# An antibody against a PadR domain, side chain by side chain

A phenylalanine on one of the target's helices lay where the antibody's heavy and light chains met, touched by both. The target was a bacterial transcription regulator PadR N-terminal domain-containing protein, and the binder was an antibody Fv. All structures and binding effects here were computed, and none was measured.

Target sequence: MDDQLLSTWEEVFKKGLLSFWILLLLNERESYPFEMRDLIECSSQGTISADANSIYRALNRFEKVGLVSSKLTHSASGPDRRYYMLTTEGLCLLGHFIQRNLLVFQQADIVAHMQSVLEKLEKEGD

Starting design: VH: QVQLVQSGAEVKKPGASVKVSCKAFGYTFTDYGIHWVRQAPGQGLEWVGWISHDGSYTNYAQKFQGRVTMTRDTSISTAYMELSRLRSDDTAVYYCARGDPQFLSLDIWGQGTMVTVSS VL: DIQMTQSPSSVSASVGDRVTIACRASESIDNYLNWYQQRPGKAPQLLIYAASSLQSGVPSRFSGSGSGTDFTLTINSLQPEDFATYYCQQSYSTPYTFGGGTKLEIK

A model of the two together, with the target as the first chain:
């Protein structure tokens, strides 16, 4: 899929979802930018590929407004790392985002319409 | 401006001790660990050790274990490295560096302190 | 301890050239690889962290690549101020270890 128009659409769409993927990951585990980059790419099945700086900047914004918090953590084998974690406020925001923006795609009639598009596409390829 | 300013050059005899200071400016001192790295004349960089952001943990390279002590005083935003039982191969420039806990890089370095050990 | 092997030990190049410096770790360090520039008589300065991320204020002619054990620093369109010694360094585990350095000289 080398269509430039599709790529442009996907770029806008993916920028809007980075926040969702960060907060979703932090609902599962505490993490730091290096780890989050790799985990988000894996969890999104390669659809999101953000660099660690972009993730760090988002985390800074989230912490400023209380959606995440952070703590310095250390181990016997390594220096301090700053881990981020989801706050109650962050969980609430994430939940409302899911309810208002994502659950519609699970409705049976919407799923059926999306499947119809894919079936038509497969017939065209034959 | 963010910077680390180190104490001045030292000349010591073998067997003595040296204590180098590293004062932080322009950032929240307790958000970052401090690392120490040395460079013998004409040689590469060698990690000596680090002290955690709150001073509760230290880790030293094996060759310095038992001879180095790293401390920090948060009230004056200053870190210290003390190296005892000095010998001539301890002659080097000693750098302090701020450890970034986000990316584990050494993102701000002091200007270095020359320590010369000679009989 | 993780050994870092850097090559070449020195490079002679002209302003405008493209220069590539290699760094190899004795075991996988993921992308916990930093690059530093050290000008004569000065402290090292961070250029690249996380193998490929450019430190703030570093010119875009510098780039880093690699993961695992093999890493590369590239300088496109070399400038007079780029003549210095370059070090790679792993931050995967303590003790932190540095490559032996690459001295970049003007020709």
């Amino acid at each position: 899929m080398d269509d430039q128009l599709l790529s442009t659409w996907e770029e806008v769409f993916k920028k809007g979802l980075l926040s969702f993927w960060i907060l979703l990951l932090l609902n599962e585990r505490e993490s730091y930018p290096f780890e989050m980059r790799d985990l988000i790419e894996c969890s999104s099945q390669g659809t999101i590929s953000a660099d660690a700086n972009s993730i760090y900047r988002a985390l800074n914004r989230f912490e400023k407004v209380g959606l995440v918090s952070s703590k310095l953590t250390h181990s016997a084998s390594g220096p301090d790392r700053r881990y981020y974690m989801l706050t109650t406020e962050g969980l609430c925001l994430l939940g409302h985002f899911i309810q208002r923006n994502l659950l519609v795609f699970q409705q049976a009639d919407i799923v059926a319409h999306m499947q119809s598009v894919l079936e038509k596409l497969e017939k065209e390829g034959d | 401006q963010v910077q680390l300013v180190q104490s001045g050059a030292e000349v010591k005899k073998p067997g003595a001790s040296v204590k180098v200071s590293c004062k932080a400016f322009g950032y929240t001192f307790t958000d970052y660990g401090i690392h120490w790295v040395r460079q013998a004349p004409g040689q590469g960089l060698e990690w000596v050790g680090w002290i955690s952001h709150d001073g509760s943990y230290t880790n030293y390279a094996q060759k310095f274990q038992g001879r180095v002590t790293m401390t920090r005083d948060t009230s004056i935003s200053t870190a210290y490295m003390e190296l005892s039982r000095l010998r001539s191969d301890d002659t080097a420039v000693y750098y302090c560096a701020r450890g970034d806990p986000q990316f584990l890089s050494l993102d701000i370095w002091g200007q270095g302190t020359m320590v010369t050990v000679s009989s | 301890d993780i050994q870092m092997t850097q090559s070449p030990s020195s490079v002679s190049a002209s302003v405008g050239d493209r220069v590539t410096i290699a760094c190899r770790a004795s075991e996988s360090i993921d992308n916990y690889l930093n690059w530093y520039q050290q000008r004569p008589g000065k402290a090292p300065q961070l250029l690249i962290y996380a193998a490929s991320s450019l430190q703030s204020g570093v010119p875009s002619r510098f780039s880093g690549s690699g993961s695992g054990t093999d890493f590369t620093l590239t300088i496109n369109s070399l400038q007079p101020e780029d003549f210095a010694t370059y070090y790679c360094q792993q931050s995967y585990s303590t003790p932190y270890t540095f490559g032996g350095g690459t001295k970049l000289e003007i020709k």

That phenylalanine was target F34. Antibody residues are marked heavy or light and numbered sequentially along each chain; unmarked residues belong to the target.

## Around F34 and R37

The light N31->E variant gained predicted affinity and became the working design. In CDR-L1, the asparagine had rested against F34 and hydrogen-bonded to R37. Glutamate kept the packing and formed a salt bridge with R37, so charge pairing probably explained the gain.

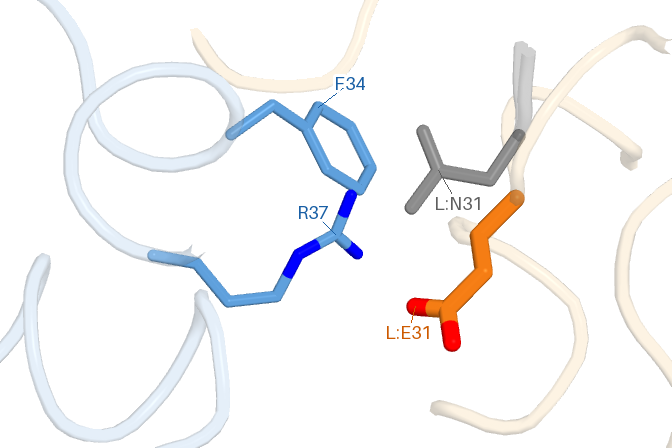
Light N31->E beside F34 and R37, with the old side chain gray, the new one orange and target residues blue. These views use one predicted model apiece and draw its polar contacts as dashes; only those that persist from model to model count as bonds in the text.

Candidate heavy F103->G/heavy L104->Y/light Y32->L was predicted to be strongly affinity-lowering. Heavy F103 in CDR-H3 had touched F34, A52, N53 and Y56, heavy L104 had lain against R81, and light Y32 had bridged F34 and R81. No reliable pose emerged, so the loss of the original aromatic rings was only a plausible cause.

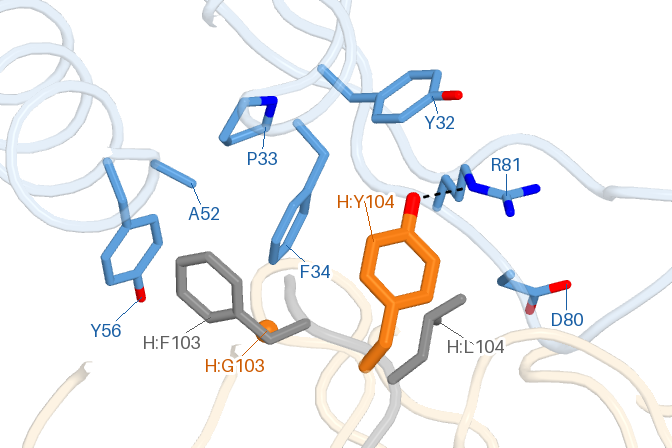
Heavy F103->G/heavy L104->Y near target F34, A52, Y56 and R81.

## The CDR-H2 and CDR-L1 edges

Our model suggested that heavy H53->T/heavy Y57->K/light D30->S hindered recognition. Threonine preserved the histidine's contacts with L72 and D80, but lysine traded ring packing on H74 for a hydrogen bond to the S75 backbone. Serine removed a negative charge near D38, yet sacrificed the working design's salt bridge from light D30 to R37. Either trade could have been costly.

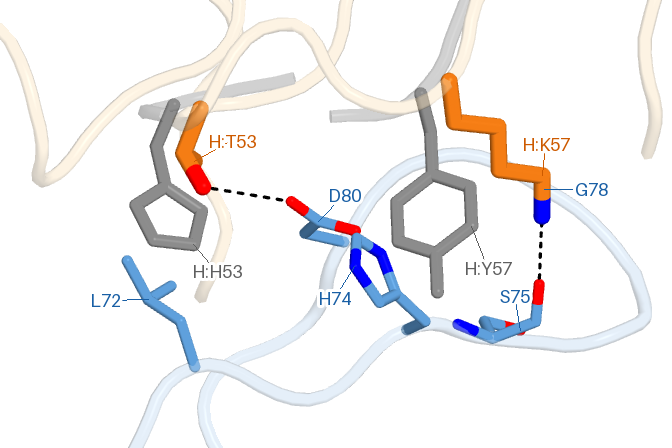
Heavy H53->T/heavy Y57->K near target L72, H74, S75 and D80.

## The helical face and its neighbors

The heavy F103->K variant lost predicted affinity. Where phenylalanine had spanned F34, A52, N53 and Y56, lysine reached only Y56, and the light D30 salt bridge and light Y32 hydrogen bond to R81 also disappeared. A flexible, charged chain seemed a poor substitute for a broad ring on this partly aromatic surface.

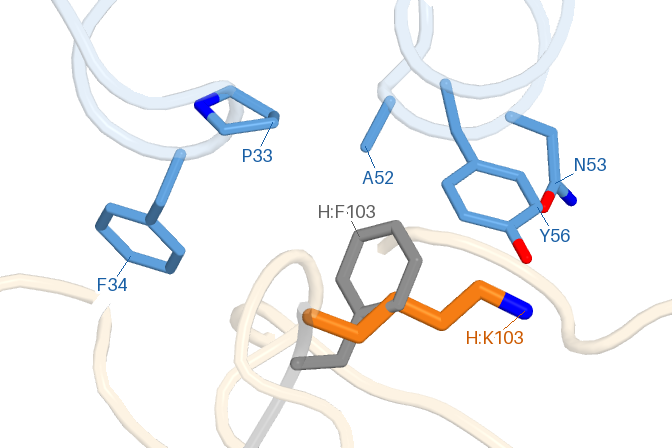
Heavy F103->K against target F34, A52, N53 and Y56.

Candidate light A50->Y was computed to be strongly affinity-lowering. This CDR-L2 alanine had sat directly against F34. Tyrosine may have been too bulky for the space, although the variant could not be placed reliably enough to tell.

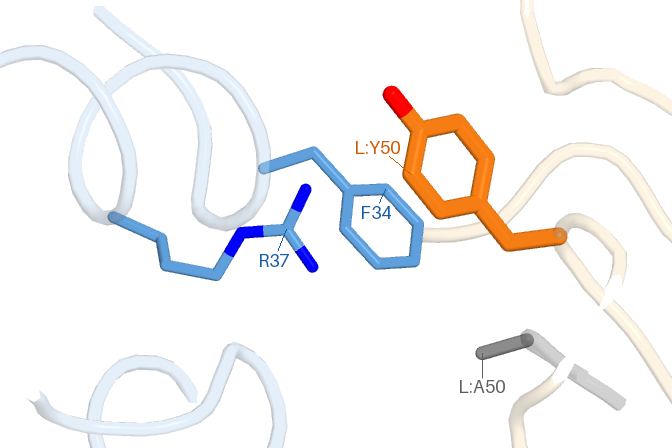
Light A50->Y beside target F34 and R37.

The model indicated that heavy W50->Y/heavy Q102->Y/light A50->Q hindered recognition. Heavy Y50 kept the tryptophan's packing on G78 and P79 and bonded to the G78 backbone, but lost D80. Heavy Y102 still touched Y56 and R82, while its hydrogen bond moved from Y84 to R82. Light Q50 stayed against F34, and light D30 lost its salt bridge. No single mutation could be blamed.

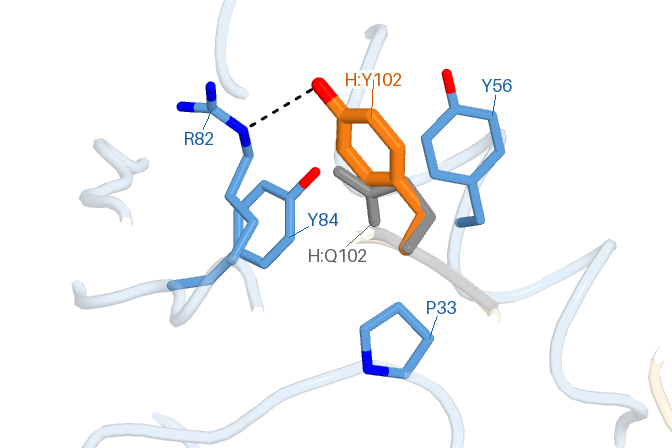
Heavy Q102->Y among target Y56, R82 and Y84.

The heavy F103->S variant lost affinity in the model. Serine only grazed F34 and Y56, and light D30 no longer paired with R37. Neighbors found new contacts, including heavy L104 with F34, but these apparently could not replace the ring's coverage.

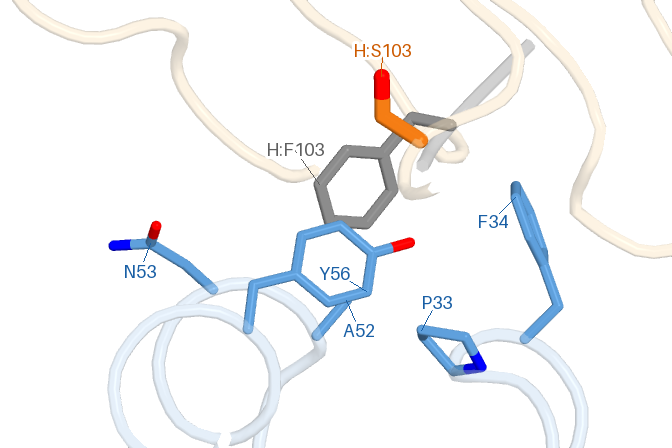
Heavy F103->S facing target F34, A52, N53 and Y56.

Candidate heavy W50->F/heavy Q102->Y/light Y49->S was predicted to be affinity-lowering. Phenylalanine retained G78 and P79 but not D80, and heavy Y102 again bonded to R82 instead of Y84. In the light framework, serine gave up the tyrosine's packing and hydrogen bond with N53. Any of these changes might have contributed, and the working design still carried only light N31->E.

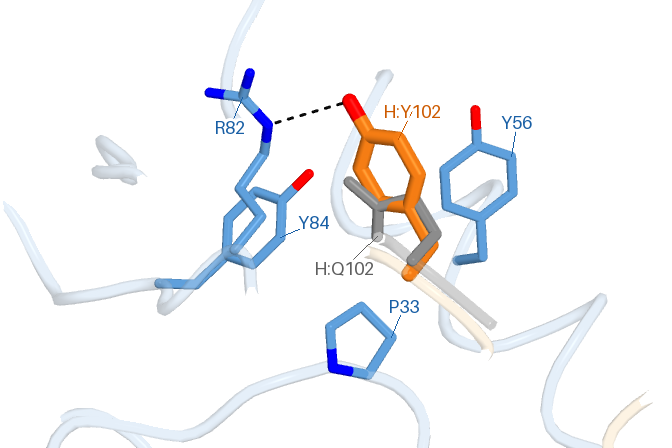
Heavy Q102->Y with target P33, Y56, R82 and Y84.

## The P79 loop and flanking strands

Our model suggested that heavy D31->E/heavy W50->L/heavy Y57->W enhanced recognition, and all three mutations entered the working design. In CDR-H1, aspartate had only brushed L72 and R82, whereas the longer glutamate formed a salt bridge with R82. Heavy W57 kept the H74 contact and extended to S77, while heavy L50 held only P79. The added reach may have outweighed the reduced loop coverage, but the effects were not separated.

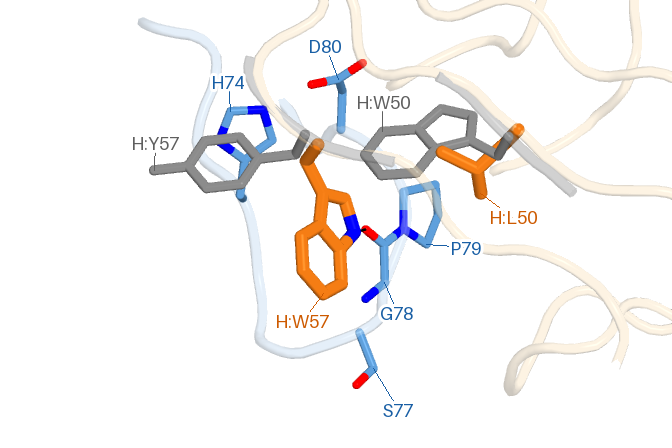
Heavy Y57->W/heavy W50->L along target H74, S77, G78, P79 and D80.

The heavy S52->G/light Y32->H/light T94->V variant lost a great deal of predicted affinity. Histidine stayed against F34 but lacked the tyrosine's packing and hydrogen bond with R81. In CDR-L3, valine replaced a hydrogen bond to the S77 backbone with packing on G78 and P79. Heavy S52 had made little contact, so the missing light-chain hydroxyls were plausible causes, though glycine could also have loosened CDR-H2.

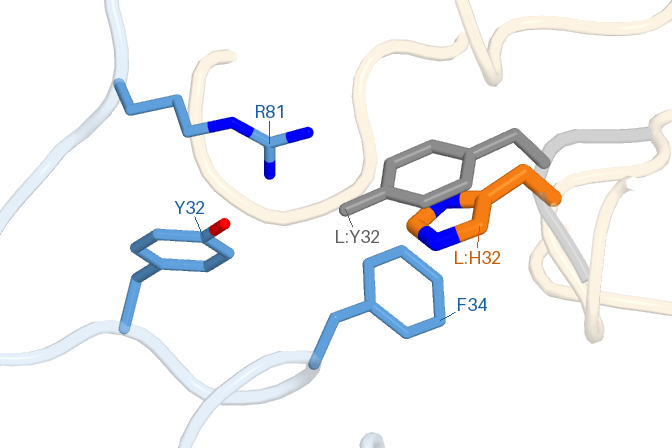
Light Y32->H beside target Y32, F34 and R81.

Candidate heavy G33->N/heavy L50->R/heavy S52->R was computed to be sharply affinity-lowering. The glycine and serine had skimmed D80, and the leucine had rested on P79. Larger side chains might have crowded this loop despite its negative charge, but there was no dependable pose to inspect.

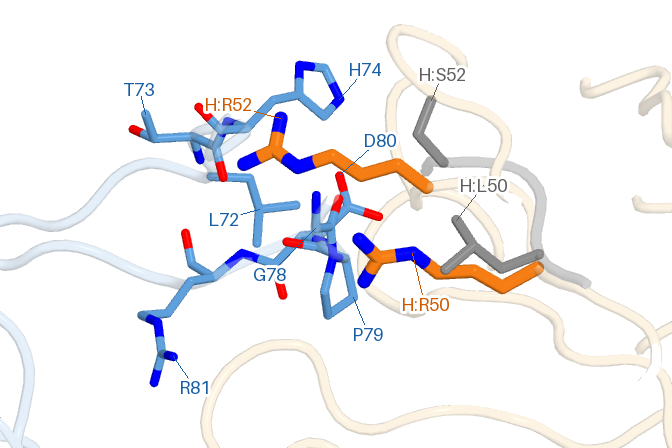
Heavy S52->R/heavy L50->R, laid onto the earlier design's pose, near target H74, P79 and D80.

The model indicated that heavy E31->I/heavy P101->R/light Y32->L severely hindered recognition. These mutations removed the acid paired with R82 and the ring bridging F34 and R81. They also replaced a proline that had nestled against L72, D80 and R81 while bonding backbone to backbone with R82. Its rigidity may have shaped CDR-H3, although the new contacts remained unresolved.

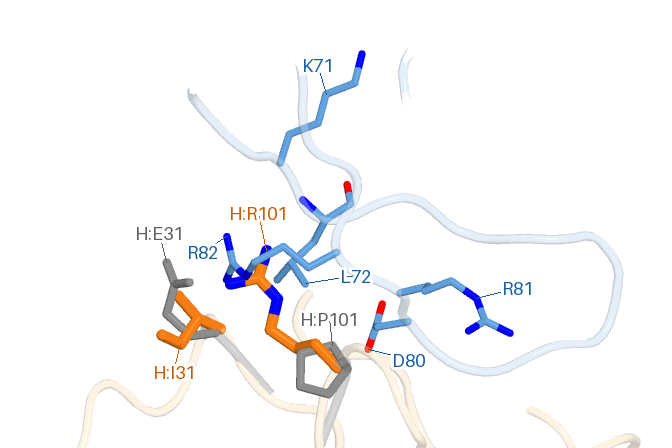
Heavy P101->R/heavy E31->I, laid onto the earlier design's pose, near target L72, D80, R81 and R82.

## CDR-H3 between helix and strand

The heavy E31->F/heavy W57->H/heavy Q102->F variant lost much of its predicted affinity. Phenylalanines could supply neither the glutamate's salt bridge to R82 nor the glutamine's hydrogen bond to Y84, and histidine offered less surface than the tryptophan that had covered H74 and S77. Without a trustworthy pose, these explanations stayed tentative.

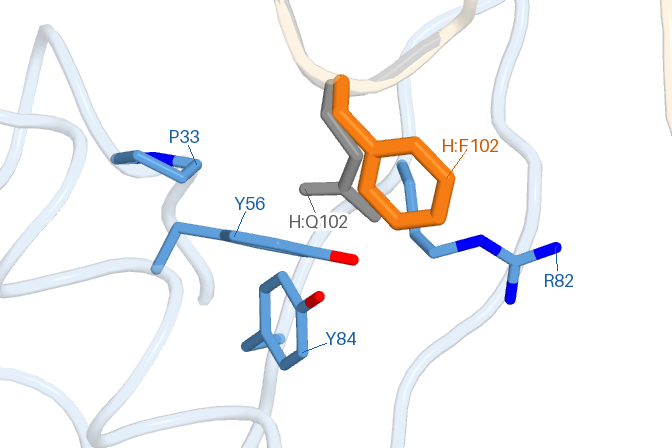
Heavy Q102->F near target Y56, R82 and Y84.

Candidate heavy E31->D/heavy L50->W/heavy Q102->N was predicted to be affinity-enhancing and became the working design. The first two mutations restored starting residues, giving up the R82 salt bridge while keeping contact with P79. The shorter asparagine retained Y56 and the Y84 hydrogen bond but left R82, against which heavy P101 now packed. Heavy H35 regained P79, and light S53 met N53. A better overall fit was possible, but the contacts did not clearly explain the gain.

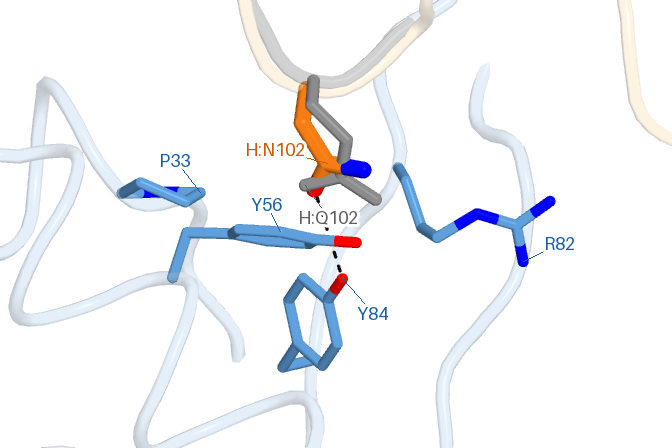
Heavy Q102->N among target P33, Y56, R82 and Y84.

Our model suggested that heavy N102->Q/heavy L104->Q/light E31->V greatly hindered recognition. Heavy Q102 touched R82 again as heavy P101 lost that packing. Heavy Q104 kept the leucine's R81 contact and added a hydrogen bond to the D80 backbone. Valine lay against F34 but could not pair with R37, a loss that probably contributed, given the earlier result for light N31->E alone.

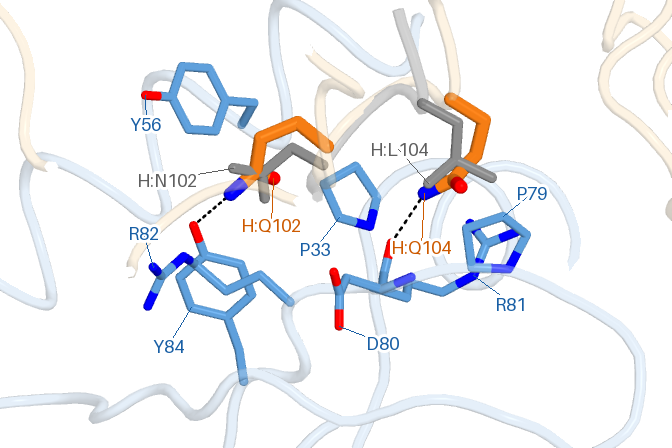
Heavy N102->Q/heavy L104->Q near target Y56, D80, R81, R82 and Y84.

The heavy S52->K/heavy F103->G/light Y32->R variant suffered a large loss of predicted affinity. Both rings that had flanked F34 were gone, arginine brought positive charge to a position facing R81, and lysine replaced a serine that had scarcely reached D80. Lost packing and repulsion were reasonable guesses, as no reliable complex was obtained.

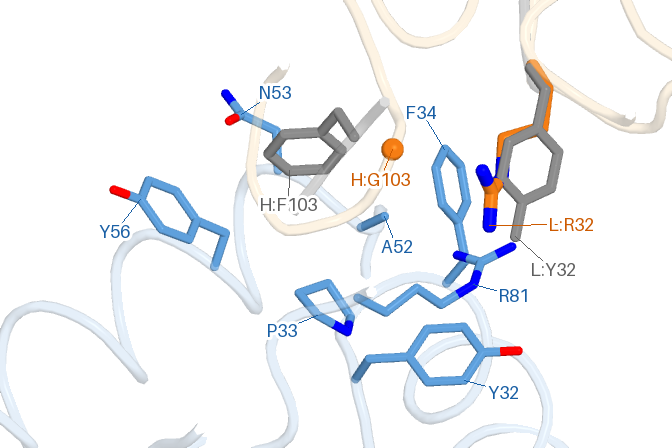
Heavy F103->G/light Y32->R, laid onto the earlier design's pose, near target F34, Y56 and R81.

## The whole interface

The best design overall differed from the start by heavy Y57->W/heavy Q102->N/light N31->E. Its predicted binding was far better than the starting design's, with moderate confidence in the modelled interface.

Final design: VH: QVQLVQSGAEVKKPGASVKVSCKAFGYTFTDYGIHWVRQAPGQGLEWVGWISHDGSWTNYAQKFQGRVTMTRDTSISTAYMELSRLRSDDTAVYYCARGDPNFLSLDIWGQGTMVTVSS VL: DIQMTQSPSSVSASVGDRVTIACRASESIDEYLNWYQQRPGKAPQLLIYAASSLQSGVPSRFSGSGSGTDFTLTINSLQPEDFATYYCQQSYSTPYTFGGGTKLEIK

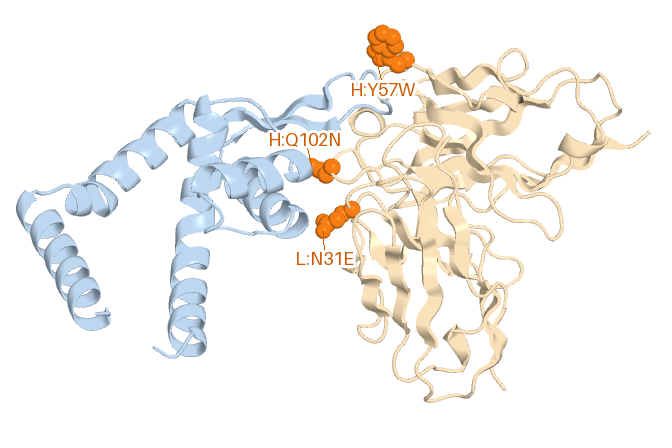
The final complex, with the target pale blue, the binder pale orange and side chains that differ from the start as orange spheres.

On the helical face, the predictions favored an acid at light 31 to pair with R37, a phenylalanine at heavy 103 to span F34 and Y56, and a small side chain at light 50. Single mutations supported each of these preferences.

Less certainly, because the evidence came from combined mutations, they favored tyrosines at light 32 and light 49, tryptophan at heavy 57 against H74, proline at heavy 101, and a short amide at heavy 102 bonding to Y84. Tryptophan or leucine at heavy 50 could cover P79, and a salt bridge from heavy 31 appeared dispensable. The changes to avoid, according to the model, were stripping the rings from around F34, placing a bulky ring at light 50 and, more tentatively, putting aromatics at heavy 102 or long basic side chains against the P79 loop.